# Varying a minibinder against a Bet v I/major latex protein

The starting design is an 84-residue minibinder that lies along a strand of its target, a Bet v I/major latex protein domain-containing protein from Pentapetalae.

Starting design: SRSDLKIVVSVRFSDDGRTVQADLRINGQLVPLEAIRRDPRDLRVWQNTLPVRVDGEDYLVTVTIVRDDDGRVRVIVRVEDDDD

Target: MALTGKLEVEMEINSPADKFYNIFRRQAHHIPNICSDKVHQIDVHEGDWETPGSVKNWGYTLGGTSMSLKETVESVDDENKSITFKVVDGEIMNHFKCFKSNLQVKAKDEGSLVKWSLEYEKVNKDVPNPDAYLEFAVNVTKDIESHYLKA

In silico complex, binder last:
């Protein structure tokens, strides 16, 4: 059955690669202050902000609806600025049996190249593709970019 | 598995910005794209969907190129199993 898929976006941003990567890698506690209309809270449920395998709670708004999820850091490749998150709980799991996101950031001569990759398995065929989550990641990316450009 | 697919898209706009060419590579394999069609409902969008066979597995791949109002280009790729 074609319940599985991968959806990714690549875009250039004007902020430095290591600063952008480090927000998600070590400093997710800043995101609610940067993106307050989209991300309301992030809390450590298990572990800490940096250790792979730690679990964080996210409170967020998607399409006008407040939701929450728990995700764990499944893998990290700091040399290549790549980090993978796996959803382990939340309303999103009413629609997806599996939902992972990967961030990869590459430095450019000016700015960075950001790639978000979503890998998913739907609970059934009536579930729409997770384009809204990809757009959410794009909009959060733009908010973080703006934060560093104005600082 | 789908997580093993390495997807690279190279995008080139014409000098006047009216047409776009894109090269798609999956696991190093060049996937020829037909001319990417501009969406008649949204002139910021170019899209093509094609079947692709990689490592013995069939996929349906959609490449979407969006030029935002601020001029930023986003390249979106969706990969689905081709069950037929």
């Amino acid at each position: 059955m074609a319940l599985t898929g991968k959806l990714e976006v690549e875009m250039e941003i004007n902020s430095p690669a290591d600063k952008f990567y480090n927000i998600f890698r070590r400093q997710a506690h800043h995101i609610p202050n940067i993106c307050s209309d989209k991300v309301h809270q992030i809390d450590v449920h298990e572990g800490d902000w940096e250790t792979p395998g730690s679990v964080k709670n996210w409170g967020y708004t998607l399409g006008g609806t407040s939701m929450s999820l728990k995700e764990t850091v499944e893998s990290v490749d700091d040399e290549n600025k790549s980090i993978t998150f796996k959803v382990v709980d939340g309303e999103i799991m009413n629609h997806f049996k599996c939902f992972k996101s990967n961030l990869q950031v590459k430095a450019k001569d000016e700015g960075s190249l950001v790639k978000w990759s979503l890998e998913y398995e739907k609970v059934n065929k009536d579930v729409p593709n997770p384009d809204a989550y990809l757009e959410f990641a794009v909009n959060v990316t733009k908010d973080i970019e703006s934060h560093y450009l104005k600082a | 598995s789908r997580s093993d697919l390495k997807i690279v898209v190279s995008v080139r706009f014409s000098d006047d910005g009216r047409t776009v060419q894109a090269d798609l590579r999956i696991n190093g394999q060049l996937v020829p794209l037909e001319a990417i069609r501009r969406d008649p409902r949204d002139l910021r969008v170019w899209q093509n969907t094609l079947p692709v066979r990689v490592d013995g597995e069939d996929y349906l791949v959609t490449v979407t190129i969006v030029r935002d109002d601020d001029g930023r280009v986003r390249v979106i790729v969706r990969v689905e199993d081709d069950d037929d």

On the binder's fifth strand, Val75, Val77 and Val79 pair backbone to backbone with target Glu10, Glu8 and Lys6. Neighboring binder side chains rest on target Leu7, Val9 and Met11 and reach a helix bearing Val138, Lys142 and Glu145. The binder's N-terminal segment also meets the target, around Thr4 to Glu8.

Every structure and every effect on binding described here is computed, not measured. All replacements are in the binder.

## 1. Positions 72 and 80

Binder Arg72 rests on target Met11 and Lys142 and forms a salt bridge with Glu145, while binder Glu80 only grazes the target. What follows from changing arginine 72 to methionine and glutamate 80 to proline?

Result: The pair is predicted to destabilize the complex greatly, and the binder cannot be placed reliably. Proline may disrupt the pairing strand, but neither replacement is tested alone.

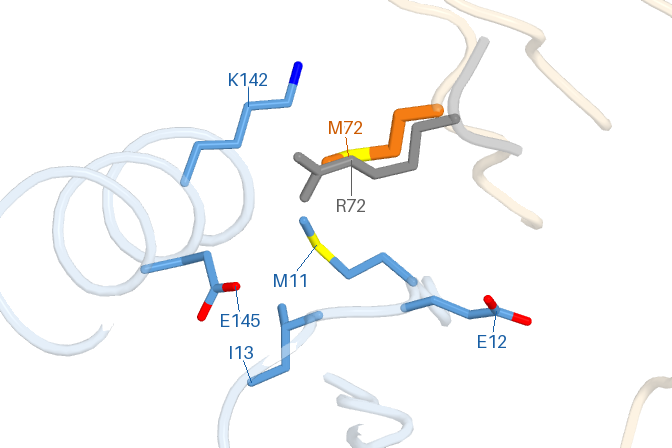
Arginine 72 to methionine, with the old side chain gray, the new one orange, and target Met11, Lys142 and Glu145 blue. In every panel, a dashed line is a polar contact in that particular model; only those that persist from model to model count as bonds in the text.

## 2. Position 78

Binder Arg78 lies against target Leu7 and forms a salt bridge with Asp131. How does arginine 78 to glutamate fare?

Result: It is predicted to destabilize the complex. The binder sits differently, with Glu78 hydrogen bonding to target Asn129. An acid probably suits neither the target's nonpolar Leu7 nor its acidic Asp131.

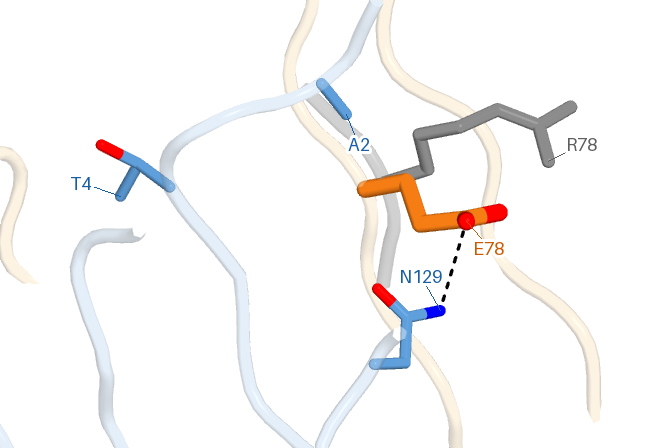
Arginine 78 to glutamate near target Ala2, Thr4 and Asn129, with the old binder laid onto the new pose.

## 3. Positions 75 and 83

Binder Val75 pairs with the backbone of target Glu10, and Asp83, in the binder's tail, brushes target Met1. What do valine 75 to leucine and aspartate 83 to histidine do?

Result: Predicted stability stays about the same. Leu75 keeps the backbone bond, His83 finds no lasting contact, and binder Arg78 loses its salt bridge, which therefore seems dispensable.

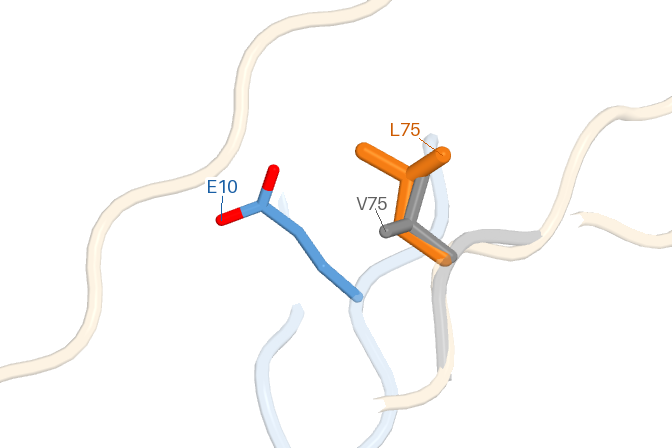
Valine 75 to leucine beside target Glu10.

## 4. Position 72

Binder Arg72 combines packing against target Met11 and Lys142 with a charge pair to Glu145. What is the effect of arginine 72 to tyrosine?

Result: The complex is predicted to be about as stable as before. Tyr72 keeps the packing, while the salt bridges from binder positions 72 and 78 disappear. The ring apparently substitutes adequately for arginine's long stem.

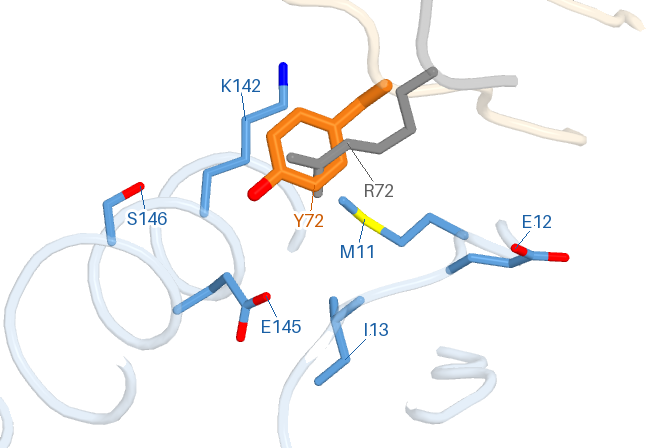
Arginine 72 to tyrosine among target Met11, Lys142 and Glu145.

## 5. Position 77

Binder Val77 sits mid-strand, paired with the backbone of target Glu8. What happens on changing valine 77 to glycine?

Result: A large destabilization is predicted. Gly77 loses the pairing and merely grazes target Leu7. Binder Arg2 and Ile7 lose some packing, although Arg72 gains a bond to the backbone of target Glu12. Valine favors strands, and flexible glycine probably loosens this one.

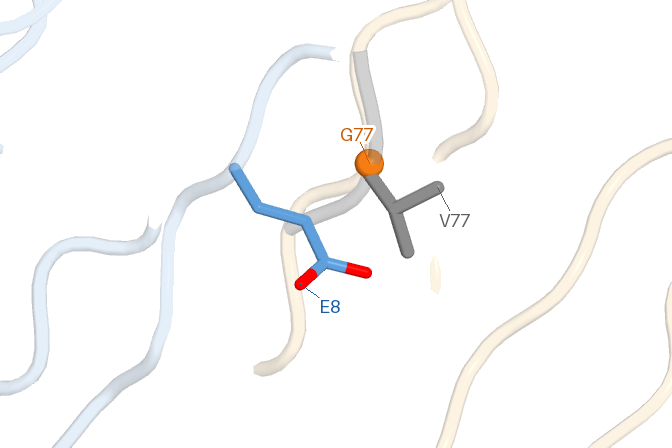
Valine 77 to glycine opposite target Glu8.

## 6. Position 74

Binder Arg74 covers target Val9, Met11 and Val138, forms a salt bridge with Glu135 and lies near the like charge of Lys142. How does arginine 74 to leucine compare?

Result: This replacement is predicted to stabilize the complex, and the design becomes the incumbent, the best so far, on which further replacements are made. Leu74 nestles against target Met11 and Val138. Binder Arg72 and Glu80 gain hydrogen bonds to target Glu12 and Asn129, though Arg72 nears target Lys142 and binder Arg78 loses its salt bridge. Leucine likely matches this nonpolar patch better than a charged group does.

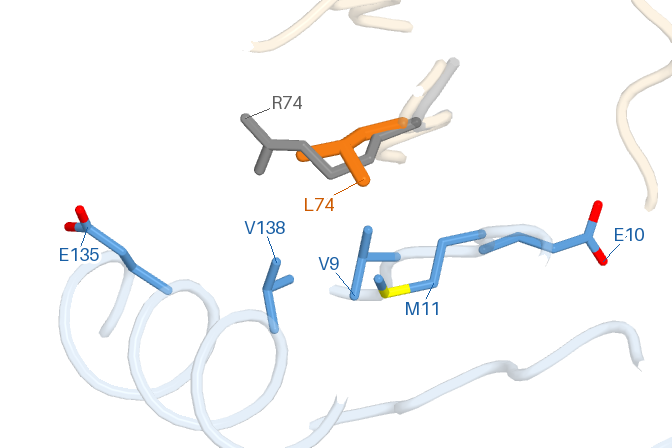
Arginine 74 to leucine with target Val9, Met11, Glu135 and Val138.

## 7. Positions 68 and 74

Asp68, on the binder's fourth strand, forms a salt bridge with target Lys142, and binder Leu74 touches target Met11 and Val138. What comes of aspartate 68 to alanine with leucine 74 to asparagine?

Result: Together they are predicted to destabilize the complex severely. Ala68 has no stable contact, Asn74 only skims the patch, and binder Arg72 leaves target Met11, although binder Arg78 regains its salt bridge. Lost nonpolar packing and the lost charge pair may both contribute.

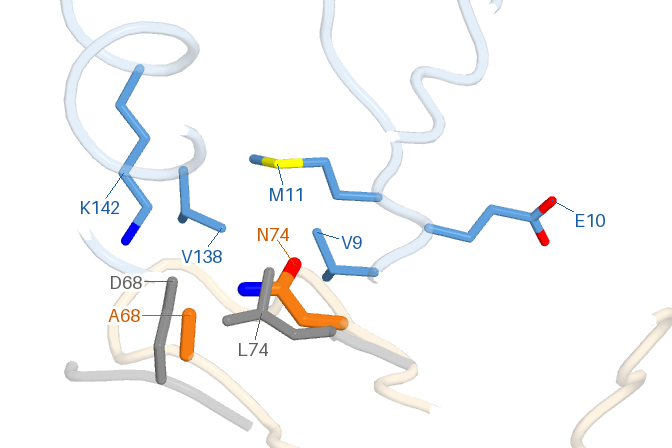
Leucine 74 to asparagine and aspartate 68 to alanine, with target Val9, Met11, Val138 and Lys142.

## 8. Positions 68 and 78

In the incumbent, Asp68 pairs with target Lys142 and Arg78 leans on target Leu7. What about aspartate 68 to asparagine with arginine 78 to glutamate?

Result: The prediction is a destabilized complex with a shifted binder. Asn68 holds no steady contact, and Glu78 hydrogen bonds to target Asn129. The resemblance to design 2 suggests that the glutamate could account for the decline.

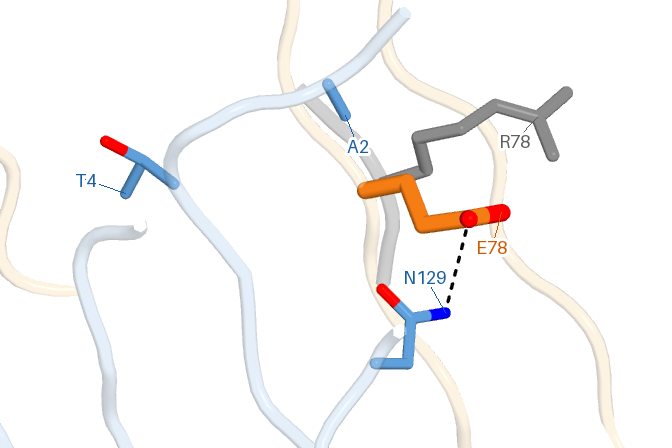
Arginine 78 to glutamate near target Ala2, Thr4 and Asn129, with the old binder superimposed on the new pose.

## 9. Position 72

Binder Arg72 now touches target Met11, Lys142, Glu145 and the backbone of Glu12, with its charge close to that of Lys142. What does arginine 72 to glutamate do?

Result: It is predicted to destabilize the complex greatly, leaving no dependable bound arrangement. Repulsion from target Glu145 is conceivable for this particular side chain, but there are no reliable contacts to support that explanation.

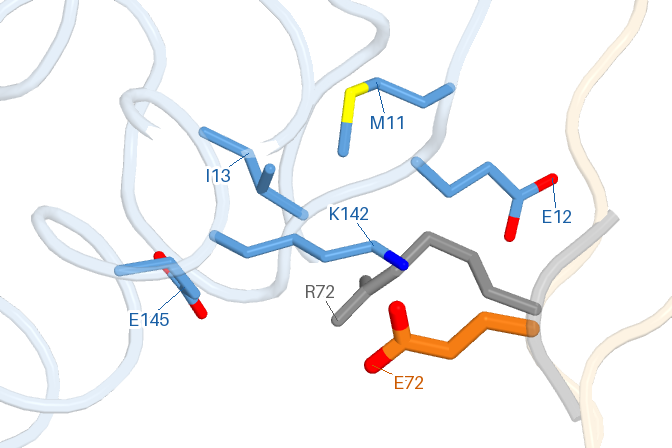
Arginine 72 to glutamate with target Met11, Glu12, Lys142 and Glu145.

## 10. Positions 2 and 77

Arg2, in the binder's N-terminal loop, lies along target Thr4, Gly5 and Lys6 and hydrogen bonds to Thr4. Binder Val77 pairs with target Glu8. How do arginine 2 to tyrosine and valine 77 to tyrosine fare?

Result: The combination is predicted to destabilize the complex. Tyr2 adds hydrogen bonds and reaches target Glu119, while Tyr77 keeps its backbone pairing and engages target Glu8 and Glu10. However, binder Ile7 loses target Glu8 and Lys115, and binder Glu80 loses target Asn129. The rings may displace more useful contacts than they add.

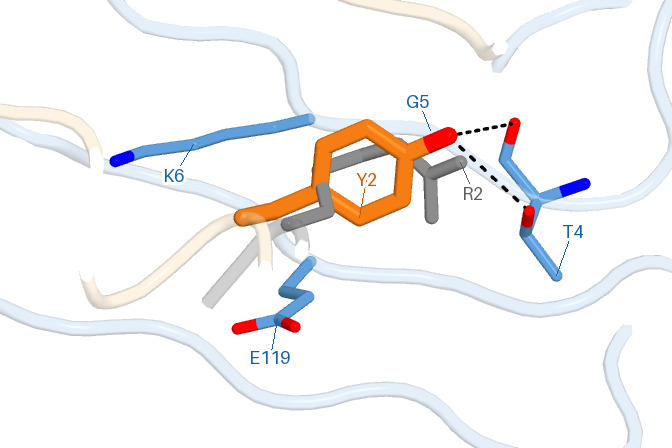
Arginine 2 to tyrosine beside target Thr4, Gly5, Lys6 and Glu119.

## 11. Positions 2 and 5

Binder Arg2 runs along target Thr4 to Lys6, and binder Leu5 makes a backbone hydrogen bond to Lys6. What follows from arginine 2 to proline and leucine 5 to phenylalanine?

Result: Little changes in predicted stability. Pro2 only brushes target Lys6, Phe5 keeps the backbone bond, and binder Ser3 and Glu80 lose hydrogen bonds. The arginine's contacts seem inessential, unless phenylalanine compensates.

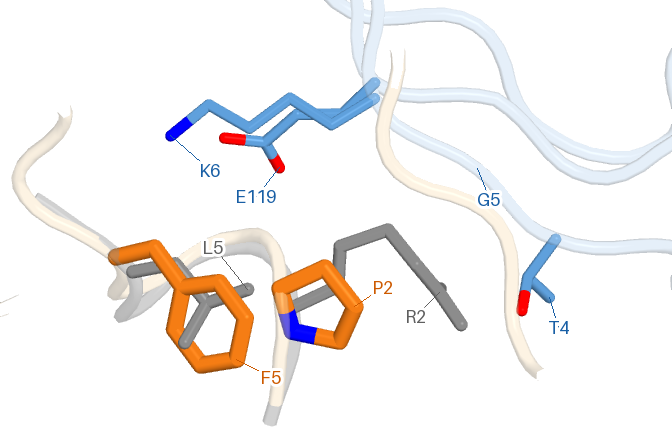
Arginine 2 to proline and leucine 5 to phenylalanine, with target Thr4, Gly5, Lys6 and Glu119.

## 12. Position 81

Asp81, toward the end of the binder's fifth strand, hydrogen bonds to target Thr4. What is the effect of aspartate 81 to proline?

Result: The design is predicted to be roughly level with the incumbent. Pro81 lightly touches target Ala2 and Thr4, and binder Glu80 settles against Ala2. Proline may be tolerated because it lies beyond the paired stretch.

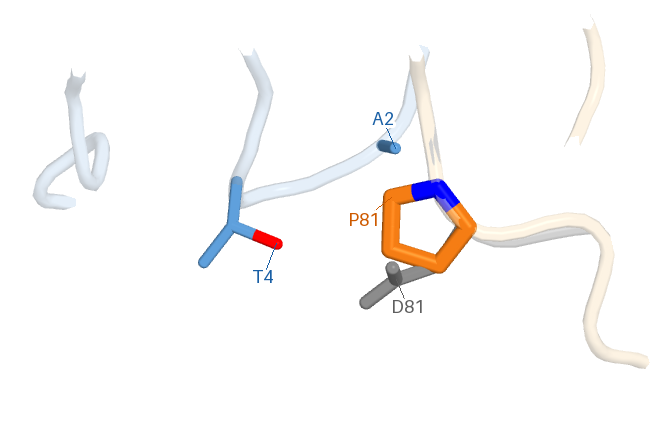
Aspartate 81 to proline near target Ala2 and Thr4.

## 13. Positions 2 and 78

Binder Arg2 contacts target Thr4, Gly5 and Lys6, while binder Arg78 rests on target Leu7. What happens with arginine 2 to isoleucine and arginine 78 to leucine?

Result: The pair is predicted to stabilize the complex, and both replacements enter the incumbent. Ile2 keeps the packing and trades the Thr4 hydrogen bond for a backbone bond to target Lys6. Leu78 stays on target Leu7, while binder Ser3 and Glu80 lose hydrogen bonds. Nonpolar side chains may provide this packing with less cost in shedding water, but the credit cannot be divided.

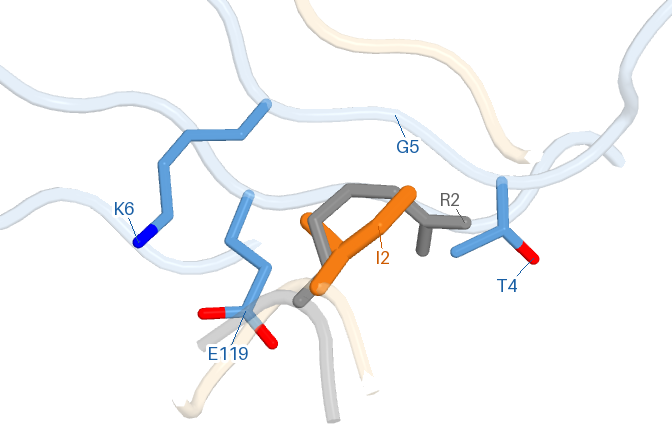
Arginine 2 to isoleucine along target Thr4, Gly5 and Lys6.

## 14. Position 8

Val8, on the binder's first strand, has no lasting contact with the target. How does valine 8 to serine compare?

Result: Serine is predicted to stabilize the complex and is carried forward in the incumbent. It makes no steady target contact either, so the contacts do not explain the gain.

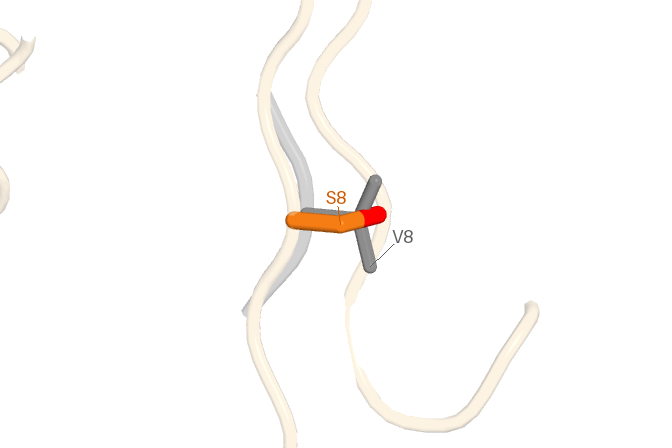
Valine 8 to serine, with no target residue close enough to be drawn.

## 15. Position 5

Leu5, in the binder's N-terminal loop, makes a backbone hydrogen bond to target Lys6. What does leucine 5 to tyrosine do?

Result: It is predicted to destabilize the complex sharply. Tyr5 only grazes target Lys6, and binder Ile2 loses its bond to that residue and its packing on target Thr4. Phenylalanine was tolerated in design 11, so ring size alone is an unlikely cause; the hydroxyl or the different surrounding sequence may unsettle the loop.

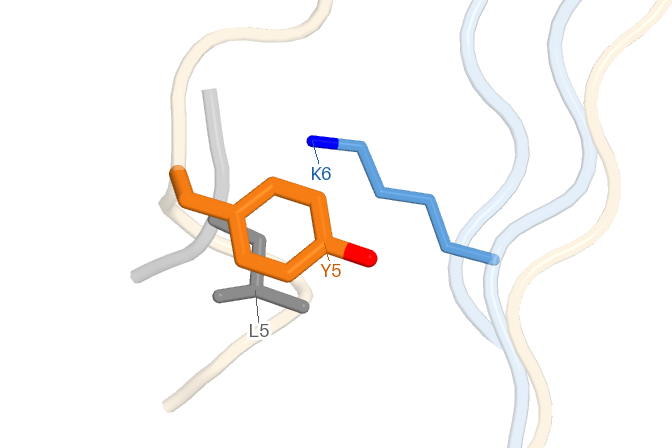
Leucine 5 to tyrosine beside target Lys6.

## 16. Positions 72 and 80

Binder Arg72 contacts target Met11, Glu12, Lys142 and Glu145, and binder Glu80 rests on target Ala2. What comes of arginine 72 to aspartate with glutamate 80 to lysine?

Result: No clear change in stability is predicted. Asp72 forms a salt bridge with target Lys142, and Lys80 skims target Ala2 and Thr4. Binder Leu78 gains contact with target Asn129, and binder Asp83 with target Ala2. An acid at position 72 is tolerated here, so charge alone seems insufficient to explain design 9.

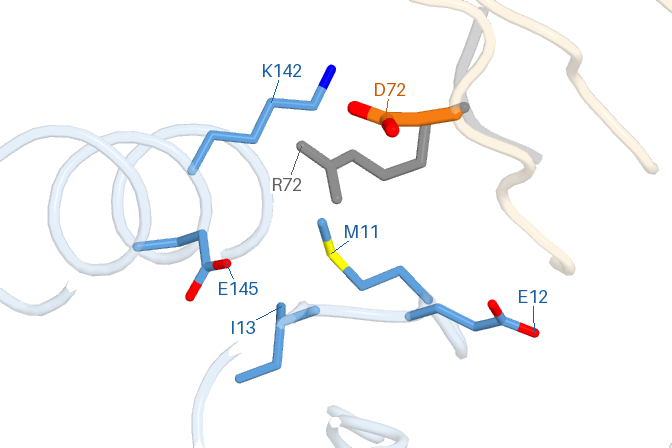
Arginine 72 to aspartate with target Met11, Lys142 and Glu145.

## 17. Position 3

Binder Ser3, a loop residue, hydrogen bonds to target Glu119. How does serine 3 to tryptophan fare?

Result: Predicted stability is essentially unchanged. Trp3 spreads over target Thr4, Cys98, Glu119 and Tyr120 and bonds to Gly5 and Lys6, while binder Ile2 loses its own bond to Lys6. The gains and losses may cancel.

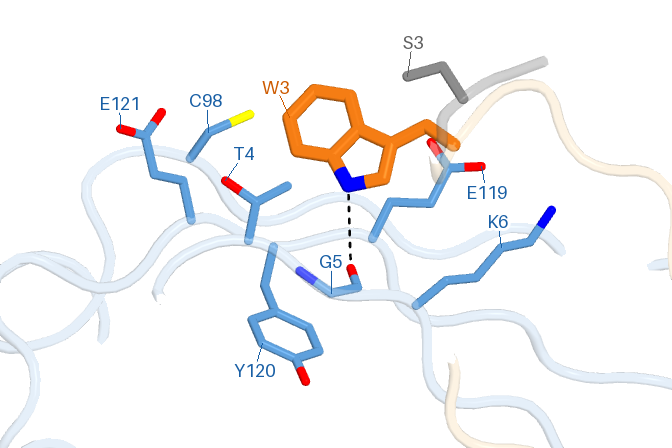
Serine 3 to tryptophan among target Thr4, Cys98, Glu119 and Tyr120.

## 18. Position 84

Asp84, the binder's C-terminal residue, has no persistent target contact. What is the effect of aspartate 84 to glutamate?

Result: The replacement is predicted to be about neutral. Glu84 also stays unengaged, as might be expected for a similar side chain on a free tail.

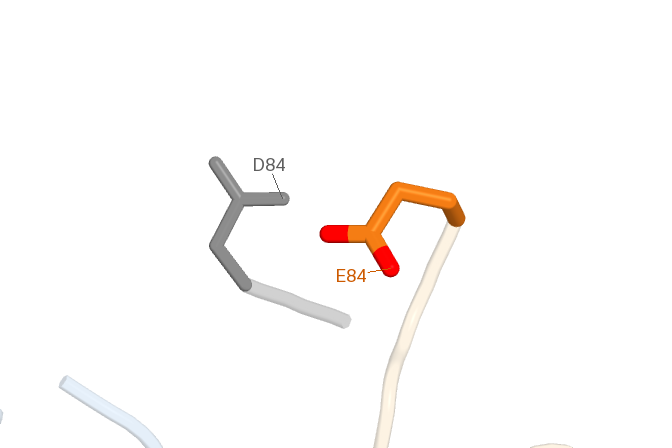
Aspartate 84 to glutamate, with the old binder laid onto the new pose and no target residue near enough to draw.

## 19. Positions 72 and 84

Binder Arg72 spans target Met11, Glu12, Lys142 and Glu145, whereas binder Asp84 has no steady partner. What follows from arginine 72 to asparagine and aspartate 84 to glutamine?

Result: The predicted complex is about as stable as the incumbent's. Asn72 only brushes target Glu12 and Lys142, and Gln84 grazes target Lys125. Arginine's contacts apparently bring little net benefit, perhaps because repulsion from target Lys142 offsets them.

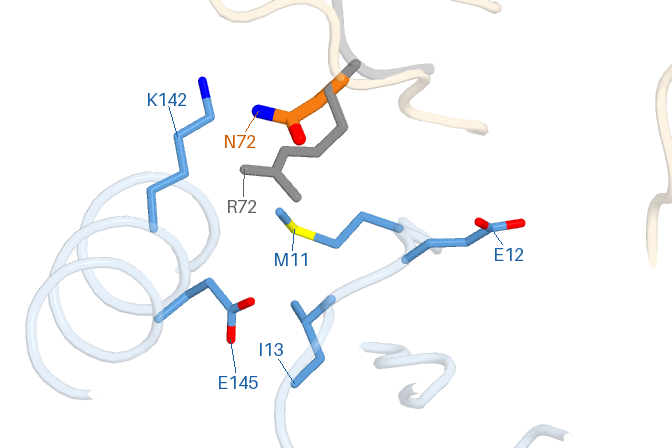
Arginine 72 to asparagine with target Met11, Glu12, Lys142 and Glu145.

## The best design and what the target wants

Design 14 is the best overall. It carries arginine 2 to isoleucine, valine 8 to serine, arginine 74 to leucine and arginine 78 to leucine. Together these are predicted to stabilize the complex greatly relative to the start, and the interface is modelled with confidence.

Final design: SISDLKISVSVRFSDDGRTVQADLRINGQLVPLEAIRRDPRDLRVWQNTLPVRVDGEDYLVTVTIVRDDDGRVLVIVLVEDDDD

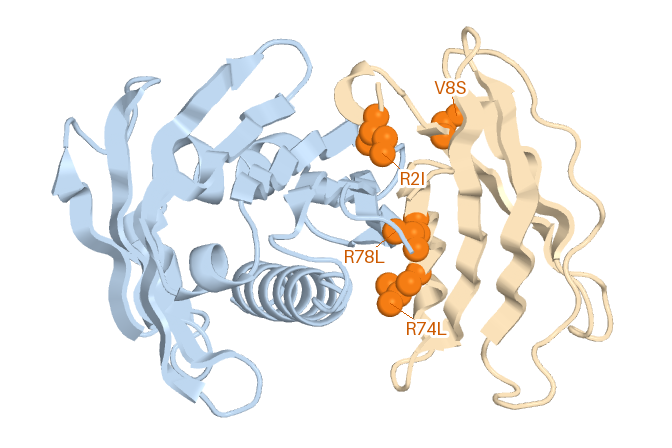
The whole final complex, with the target pale blue, the binder pale orange and the side chains that differ from the start as orange spheres.

The predictions favor an intact binder strand whose positions 75, 77 and 79 pair with target Glu10, Glu8 and Lys6. Valine serves at each, and leucine is tolerated at 75. Alongside them, nonpolar side chains are favored: Leu74 over target Val9, Met11 and Val138, Ile76 over target Val9 and Leu134, and Leu78 over target Leu7. The evidence is clearest at 74, since Leu78 arrives with another replacement and position 76, like 79, is never varied.

At the binder's N-terminus, the favored design lays Ile2 along target Thr4 to Lys6 and keeps backbone bonds from Leu5 and Ile7 to target Lys6 and Lys115. Serine is preferred to valine at binder position 8, for no evident reason. Near the target helix, binder Asp68 and Asp70 pair with target Lys142, while binder position 72 accepts varied side chains, as does the tail.

The predictions argue against glycine at binder position 77, glutamate at 72 or 78, and tyrosine at 5. Asparagine at 74, proline at 80, tyrosines at 2 and 77, and removal of Asp68 are suspect, though seen only in combinations. Overall, they favor preserved backbone pairing and compact nonpolar packing over simply adding contacts.